Designing a nanobody against a Brevundimonas BLUF domain

A leucine on a β-strand sits at the centre of this site, offering a partner both a greasy side chain and a backbone to hydrogen-bond with. It belongs to the target, a BLUF domain-containing protein from an unclassified Brevundimonas.

Target sequence: MLYRLVIARELVGGIAPDGRAAAERLGEAMMDNRRDEISGVMLIHAGWLVQMIEGARVDVDRALRRMQADGQGDLHLLGDRPVIHRRATEPIRMCALTPHQVELALAGRALNALEPIELERLLCGEVRRQAA

Starting binder, a 124-residue nanobody: QVQLVESGGGSVQAGGSLRLSCAASGSISSFLTVAWFRQAPGKGREGVAVISGGTYYADAVKGRFTISQDNAKNTLYLQMNSLKPEDTAMYYCAAVRIRLAGDLRFQPGLYDYWGQGTQVTVSS

Co-folded model of the target and the binder:
């Protein structure tokens, strides 16, 4: 059975990670997810890192424990539910929405305040056309 | 290693009150989620009250039970008022270093640290 987790963390210092250490950590996460048949989507916005991950129960639990141990901010588990089909095909894909599109979809809310379903849609680029 | 130790259980007549305490050996503020669960004989473990960014209660205890946390004393409390026979159960303190949302707060499988439990018995 497949599970989809929706996870958020406030980035240390409120700033998106950059540089060599961050790139290496992302690369390691991609390799770990590929090995464990985990797929997912990630978004970094306004000091938050939000992601969904999909995989078997044991594998998503292992991934969650890796995130707990990585020292990259307090972990928020927003959703954990069984699913029939994957929505992501890559170990980690970056959300394709621009910052402006994300802000419009948020409508003044913080990323971690959205319901898990709303976050899943946002991460997968399912937003209405922008209105004036 | 963090240890959680419950106390304050006992026998009380219906309508009475009890206050449960849960002492933590480490800093209780380092947990992002702390909770009380209970288990009646022959039943599964069910969530009662949770602190995870806010306070949350099972419908069966809302308005009667109050969860609170005293970080200076490293202690989690459950004030139980207007007790009913159906509140009879073993009460457990639990914690995890993850902030939990929605119904996840009441899922015992998400909690990493557990106390031994304290018995509450409410007679009619």
């Amino acid at each position: 059975m497949l599970y989809r987790l929706v996870i958020a963390r406030e980035l240390v210092g409120g700033i998106a990670p950059d540089g060599r250490a961050a790139a290496e950590r992302l690369g390691e996460a991609m390799m770990d997810n590929r090995r464990d048949e985990i797929s997912g989507v990630m978004l970094i916005h306004a000091g938050w890192l939000v992601q969904m991950i999909e995989g078997a129960r044991v594998d998503v639990d292992r991934a969650l424990r890796r995130m707990q141990a990585d020292g990259q901010g307090d972990l928020h588990l927003l959703g954990d539910r069984p699913v029939i089909h994957r929505r992501a095909t890559e170990p980690i894909r970056m959300c394709a929405l621009t910052p402006h599109q994300v802000e419009l979809a948020l409508a003044g809310r913080a990323l971690n305040a959205l319901e898990p379903i709303e976050l899943e849609r946002l991460l997968c680029g399912e937003v209405r056309r922008q209105a004036a | 290693q963090v240890q959680l130790v419950e106390s304050g259980g006992g026998s009380v007549q219906a309508g009475g009150s009890l206050r449960l305490s849960c002492a933590a050996s480490g800093s209780i503020s380092s947990f992002l989620t702390v909770a009380w669960f209970r288990q009646a004989p022959g039943k599964g473990r069910e969530g009662v009250a949770v602190i995870s960014g806010g306070t949350y209660y099972a419908d069966a205890v809302k308005g009667r039970f109050t969860i609170s946390q005293d970080n200076a004393k490293n202690t989690l409390y459950l004030q139980m008022n207007s007790l009913k026979p159906e509140d009879t159960a073993m009460y457990y303190c639990a914690a995890v270093r993850i902030r939990l949302a929605g119904d996840l707060r009441f899922q015992p499988g998400l909690y990493d640290y557990w106390g031994q439990g304290t018995q509450v018995t409410v007679s009619s």

All structures here were predicted, and each reported effect reflects a model's assessment of the interface, with nothing measured. Numbering runs sequentially along each chain and follows no antibody scheme.

In the starting model, the binder's CDR3 lay along target residues L75 to D80, with that leucine, L77, in the middle. It also reached L64 and Q68 on a nearby target helix, while CDR1 met the target's loop residue D74. A script chose replacements in the binder, and each variant was compared with the baseline, the best design up to that point.

Variant 1. With L32I in CDR1 and A101F in CDR3, the binder was predicted to rank below the baseline. I32 rested against target D74 as the leucine had. F101 kept the alanine's backbone hydrogen bond to target L77 and its contact with L78, and also reached H76. These contacts did not explain the decline, and either replacement could have caused it.

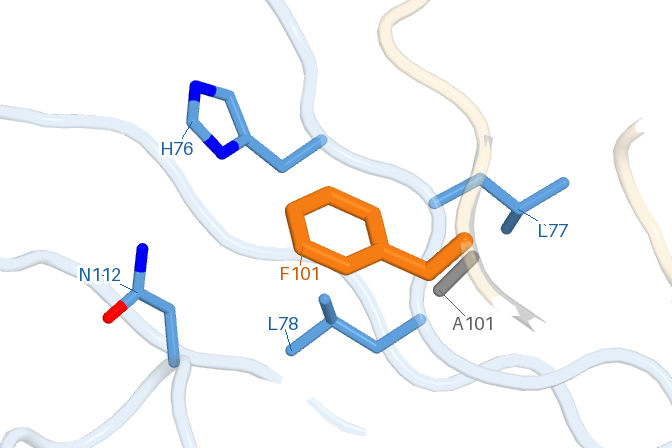
A101F beside target H76, L77, L78 and N112, with the old side chain gray, the new one orange and target residues blue. In every panel, a dashed line is a polar contact in that particular model; some don't hold up in repeat predictions, and the text doesn't count them.

Variant 2. R99K and L100A, both in CDR3, probably left the binder holding the target less tightly. K99 preserved the backbone hydrogen bonds to target L75 and L77 and the contact with H76. A100 only grazed target L77, and the binder's I98 and L110 lost their hold on it too. Shortening the leucine may have loosened a hydrophobic cluster, though the lysine could have contributed.

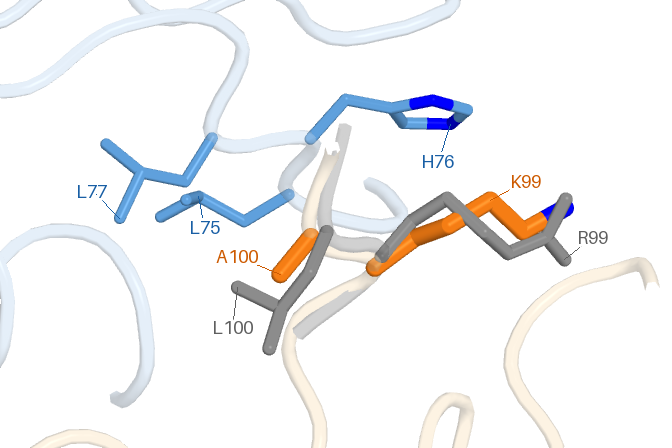
R99K and L100A with target L75, H76 and L77.

Variant 3. Given L100N and D112Y in CDR3, the variant was expected to fall far short of the baseline. L100 had leaned on target L77, while D112 had only brushed target R65 and Q68. The model could not place the variant reliably, so its contacts were unknown. A polar amide beside a leucine and the loss of an acid near an arginine were both plausible costs.

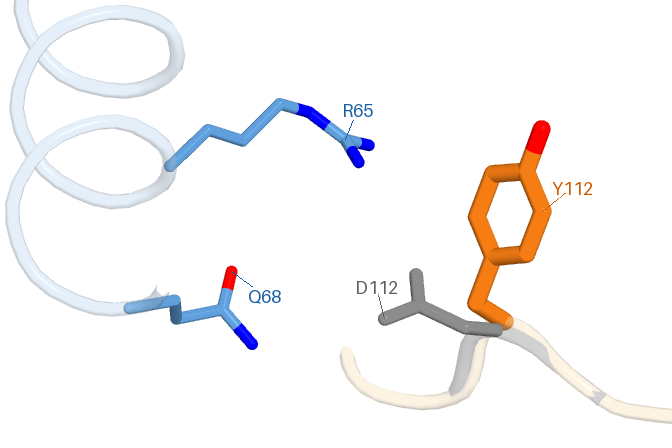
D112Y near target R65 and Q68, with the variant laid onto the earlier design's pose.

Variant 4. With V34I in CDR1 and S52A in CDR2, the binder likely ranked above the baseline in predicted binding. Neither position made lasting contact with the target before or after, so the interface offered no explanation. Slightly more hydrophobic side chains may have helped support the nanobody's own loops. Both replacements entered the baseline.

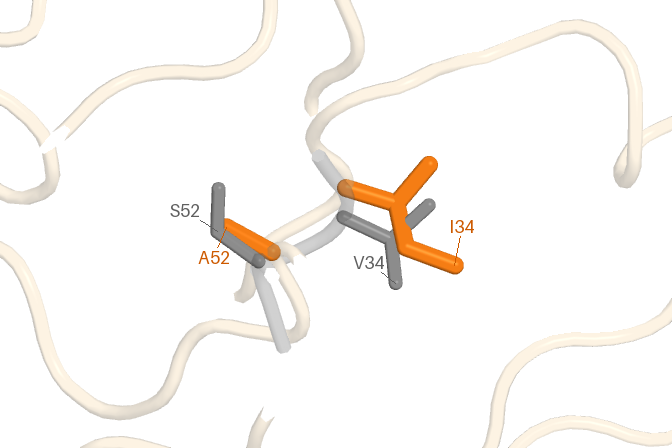
V34I and S52A, with no target residue close enough to be drawn.

Variant 5. R97K in CDR3 left the predicted binding about as tight as before. Arginine and lysine are both long and positively charged, and each merely skimmed target Q68, which suggested that little depended on the difference. The baseline kept R97.

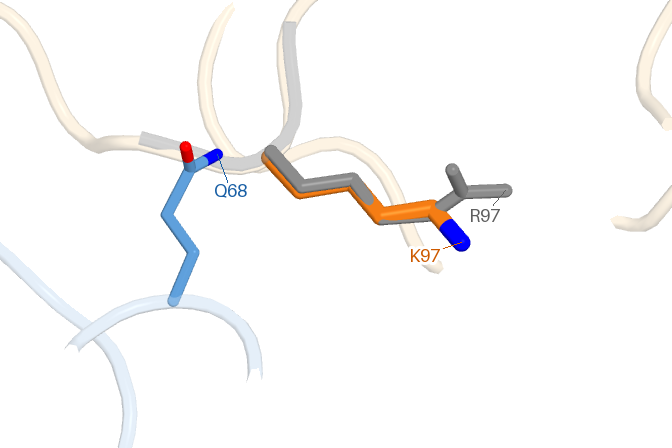
R97K next to target Q68.

Variant 6. Given V96N and R97Y in CDR3, the variant was expected to bind less well than the baseline. N96 lost the valine's faint contact with target R65 and Q68, while Y97 stayed at the fringe of Q68. Further along, the binder's L110 came away from target L77. One or both replacements may have shifted the loop.

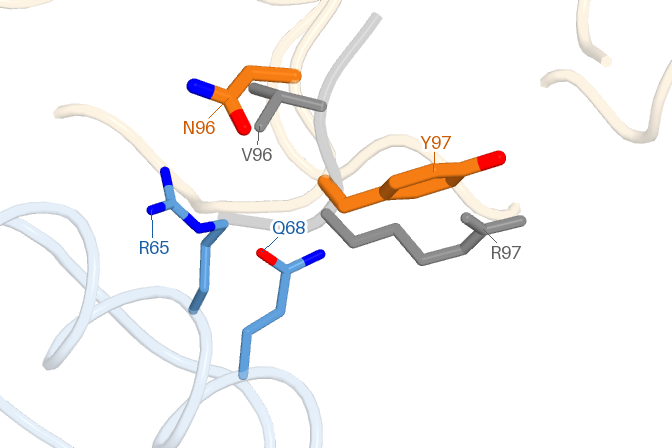
R97Y and V96N near target R65 and Q68.

Variant 7. With L100I alone, the binder was predicted to rank far below the baseline. Leucine had nestled against target L77, but isoleucine hardly reached it. The two have the same size and similar hydrophobicity, so shape was the likely issue: isoleucine branches closer to the backbone and presents a different tip.

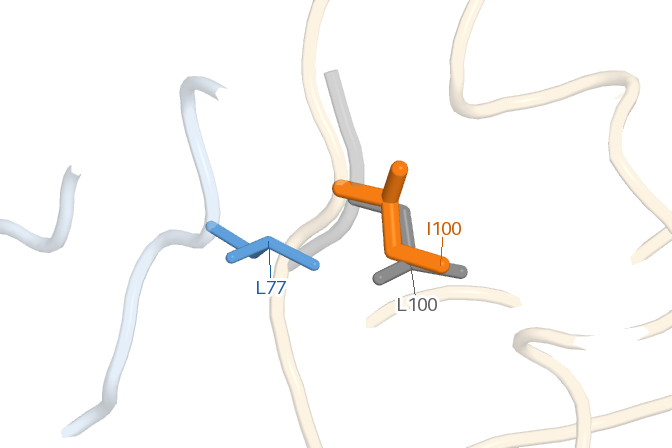
L100I beside target L77.

Variant 8. I98L and L100F in CDR3 probably weakened binding greatly, according to the model. I98 had fitted among target L64, Q68, L75 and L77, with L100 also against L77. No trustworthy arrangement emerged for the variant. Both new residues were hydrophobic, again hinting that shape mattered, although their effects could not be separated.

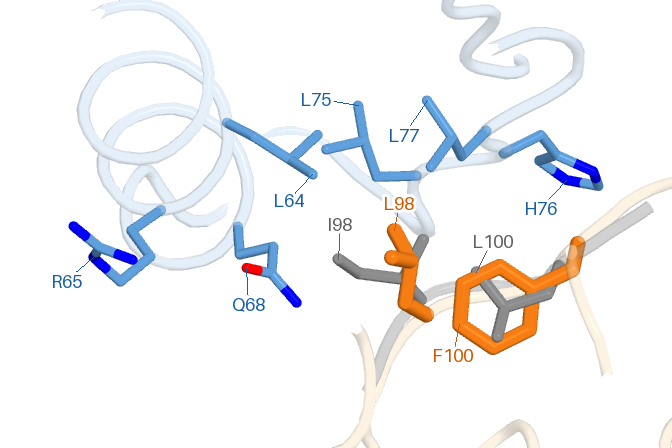
I98L and L100F with target L64, R65, Q68, L75, H76 and L77.

Variant 9. Given R99N and L104I in CDR3, predicted binding fell well short of the baseline. N99 retained the backbone bonds to target L75 and L77 and still lay against H76. I104 kept the leucine's contacts with target L77 and G79 but no longer reached D80. That small change was a thin explanation for so large a drop, and the lost arginine may also have mattered.

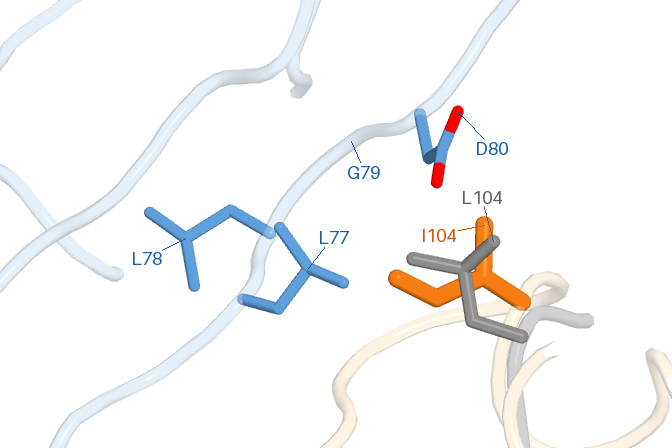
L104I along target L77, L78, G79 and D80.

Variant 10. With I98Q and R99S, the binder likely ranked far beneath the baseline in predicted binding. Q98 still met target Q68 and L75 but lost L64 and L77. S99 kept the backbone pairing and added a hydrogen bond to target H76, while the binder's R97 settled against Q68. These gains apparently could not offset the cost, perhaps that of putting a polar side chain among leucines.

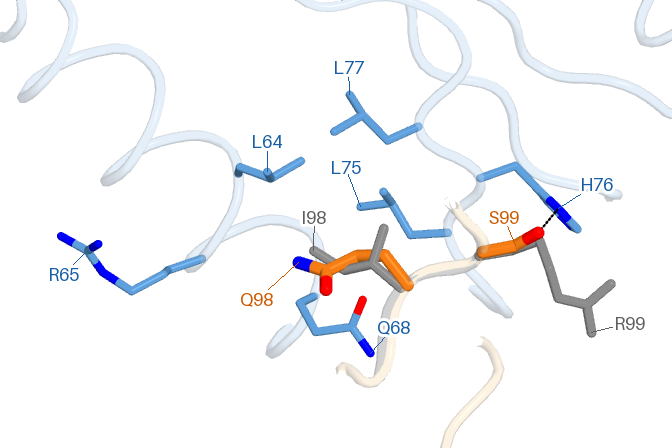
I98Q and R99S with target L64, R65, Q68, L75, H76 and L77.

Variant 11. A101W and L104W were predicted to leave the binder much less tightly bound. A101 had bonded to the backbone of target L77 and touched L78, while L104 had covered L77, G79 and D80. The variant's position on the target was too uncertain to interpret. One or both tryptophans may have been too bulky to lie along the strand.

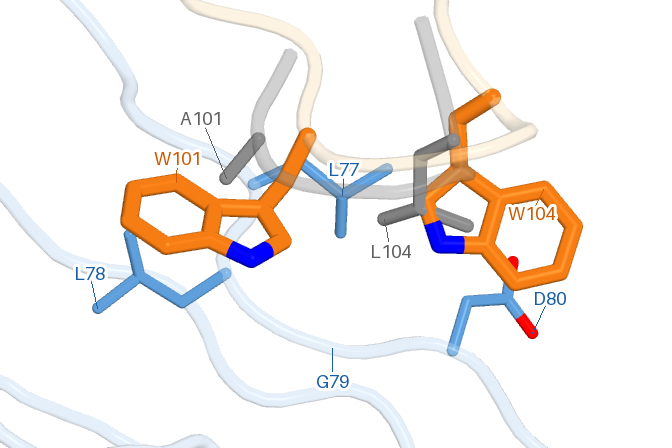
L104W and A101W beside target L77, L78, G79 and D80.

Variant 12. Given Q107R in CDR3, the variant was expected to surpass the baseline in binding. The glutamine had made no consistent contact, whereas the arginine formed a salt bridge with target D80. It also came near the like-charged target R57, but the attraction seemingly outweighed that repulsion. R107 was carried forward.

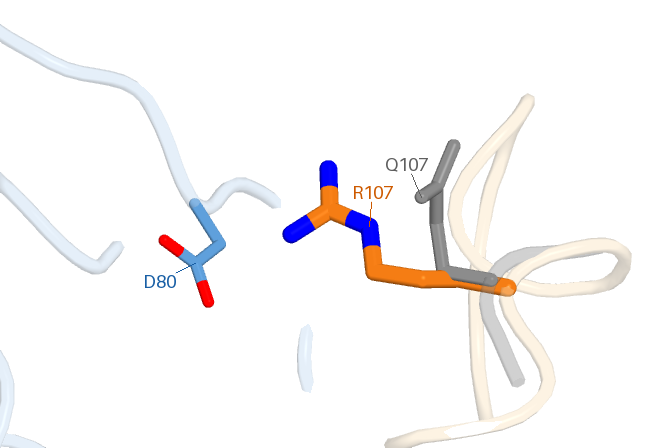
Q107R beside target D80.

Variant 13. With R97K, now on the updated baseline, the binder was predicted to rank about level with it. Position 97 again only brushed target Q68. A salt bridge that the baseline made between binder D112 and target R65 disappeared at no evident cost, suggesting that it was dispensable here. R97 stayed.

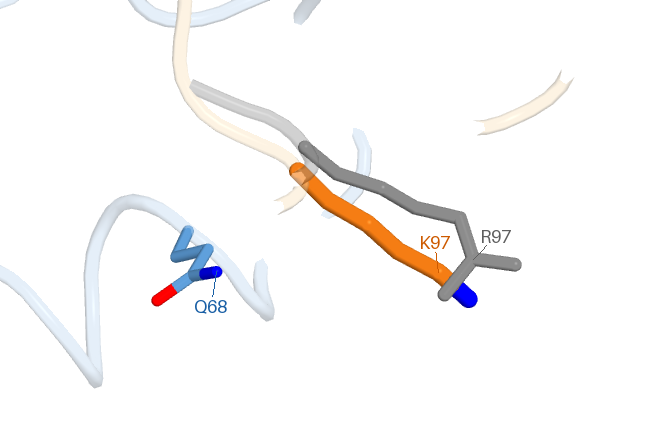
R97K and target Q68.

Variant 14. L32P in CDR1 probably loosened the binder's modelled grip. Leucine had rested against target D74, and proline made no sustained contact. Proline is shorter and also restricts the backbone, so either lost reach or a reshaped loop could have been responsible.

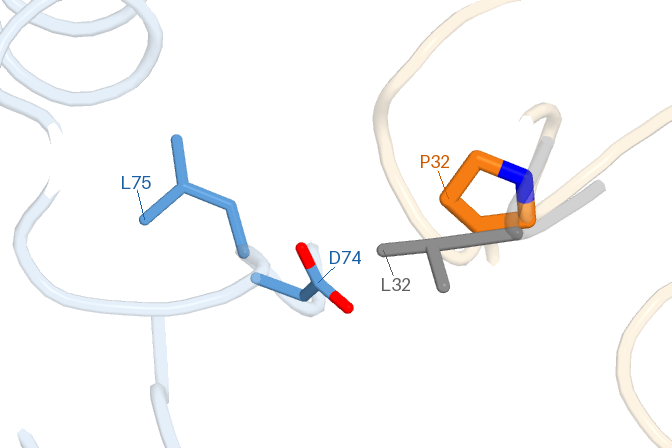
L32P near target D74 and L75.

Variant 15. Given L100M and R107K, the variant was expected to trail the baseline. M100 made only glancing contact with target L77, and the binder's L110 slipped off that residue too. K107 kept the positive charge but not the salt bridge to target D80. The flexible methionine and the shorter lysine could each have carried some of the cost.

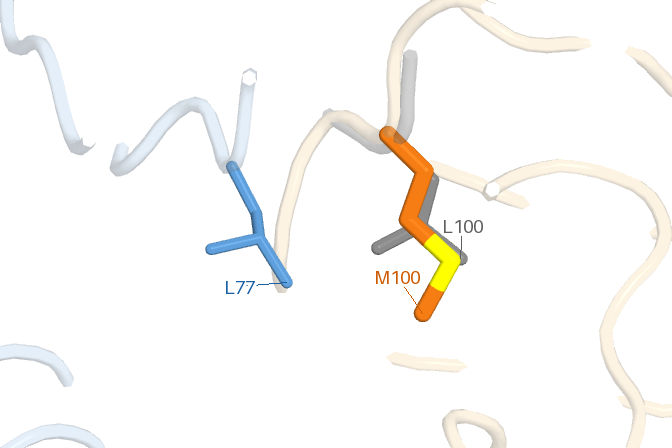
L100M beside target L77.

Variant 16. With L104I and R107L, the binder was predicted to rank far lower than the baseline. In this baseline L104 spanned target L77 through D80, and I104 kept that span except for L78. The uncharged L107 lost the salt bridge to target D80 and found no stable contact instead. Both variants containing L104I fared much worse, though neither isolated it.

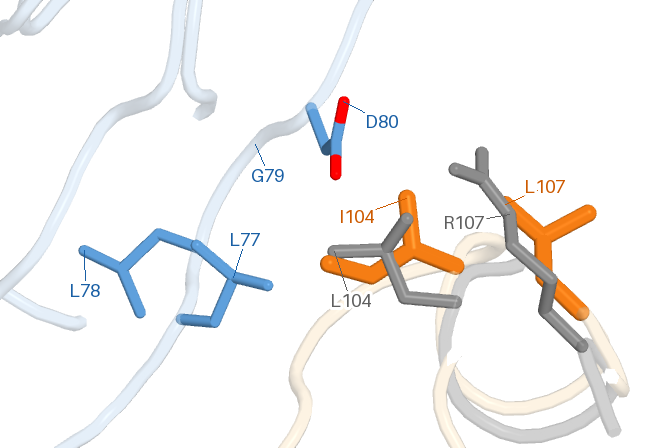
L104I and R107L with target L77, L78, G79 and D80.

Variant 17. A101Y and L110M in CDR3 were predicted to leave the binder holding the target more tightly. Y101 kept the backbone bond to target L77, lay against H76, L77, L78 and N112, and hydrogen-bonded to H76 and N112. M110 only skimmed target L77 and D80, where the leucine had pressed against L77. The tyrosine's hydroxyl, which the phenylalanine of variant 1 lacked, was a plausible source of the gain, but neither replacement was tried alone. Both were kept.

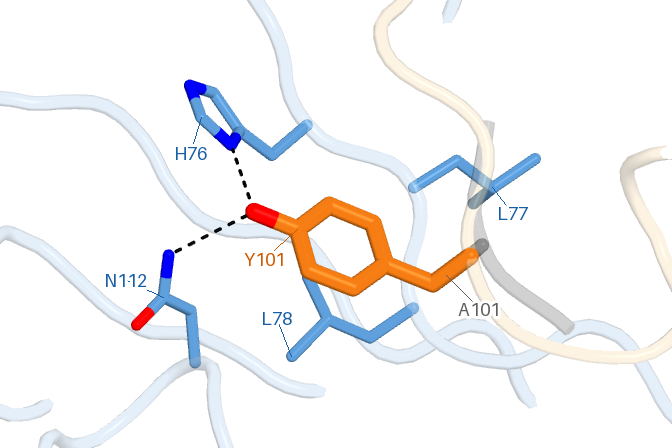
A101Y among target H76, L77, L78 and N112.

That last variant was the best overall, carrying V34I, S52A, A101Y, Q107R and L110M. It was predicted to bind far better than the starting nanobody, and its interface was modelled with confidence.

Final sequence: QVQLVESGGGSVQAGGSLRLSCAASGSISSFLTIAWFRQAPGKGREGVAVIAGGTYYADAVKGRFTISQDNAKNTLYLQMNSLKPEDTAMYYCAAVRIRLYGDLRFRPGMYDYWGQGTQVTVSS

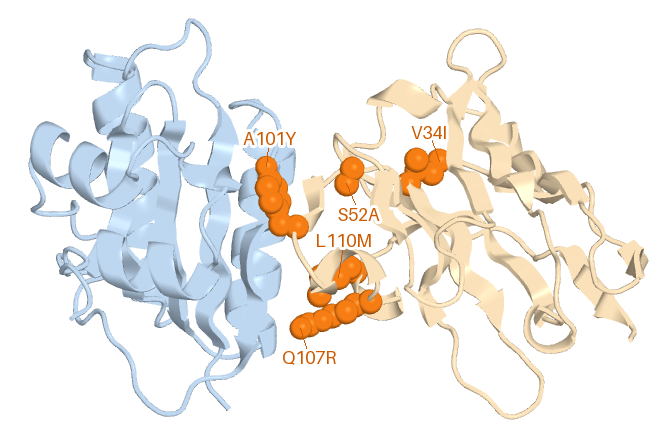
The final complex, with the target pale blue, the binder pale orange and side chains that differ from the start shown as orange spheres.

For this target, the predictions favored a CDR3 that paired with the strand through backbone hydrogen bonds, from binder positions 99 and 101 to target L75 and L77, and surrounded L77 with well-fitted aliphatic side chains. The evidence was clearest for leucine at 100. Isoleucine at 98, leucine at 104 and arginine at 99 also looked worth keeping, though they were only changed alongside other residues. In CDR1, leucine at 32 supplied the contact with target D74.

Around that core, the predictions favored tyrosine at 101, reaching target H76 and N112, together with methionine at 110, and the pair I34 and A52 away from the interface. Arginine at 107 helped, although its salt bridge to target D80 was not among the final model's contacts, which did include binder D112 paired with target R65. Position 97 accepted arginine or lysine equally. The predictions argued against polar or differently shaped residues at 98 and 100, isoleucine at 104, paired tryptophans at 101 and 104, and proline at 32.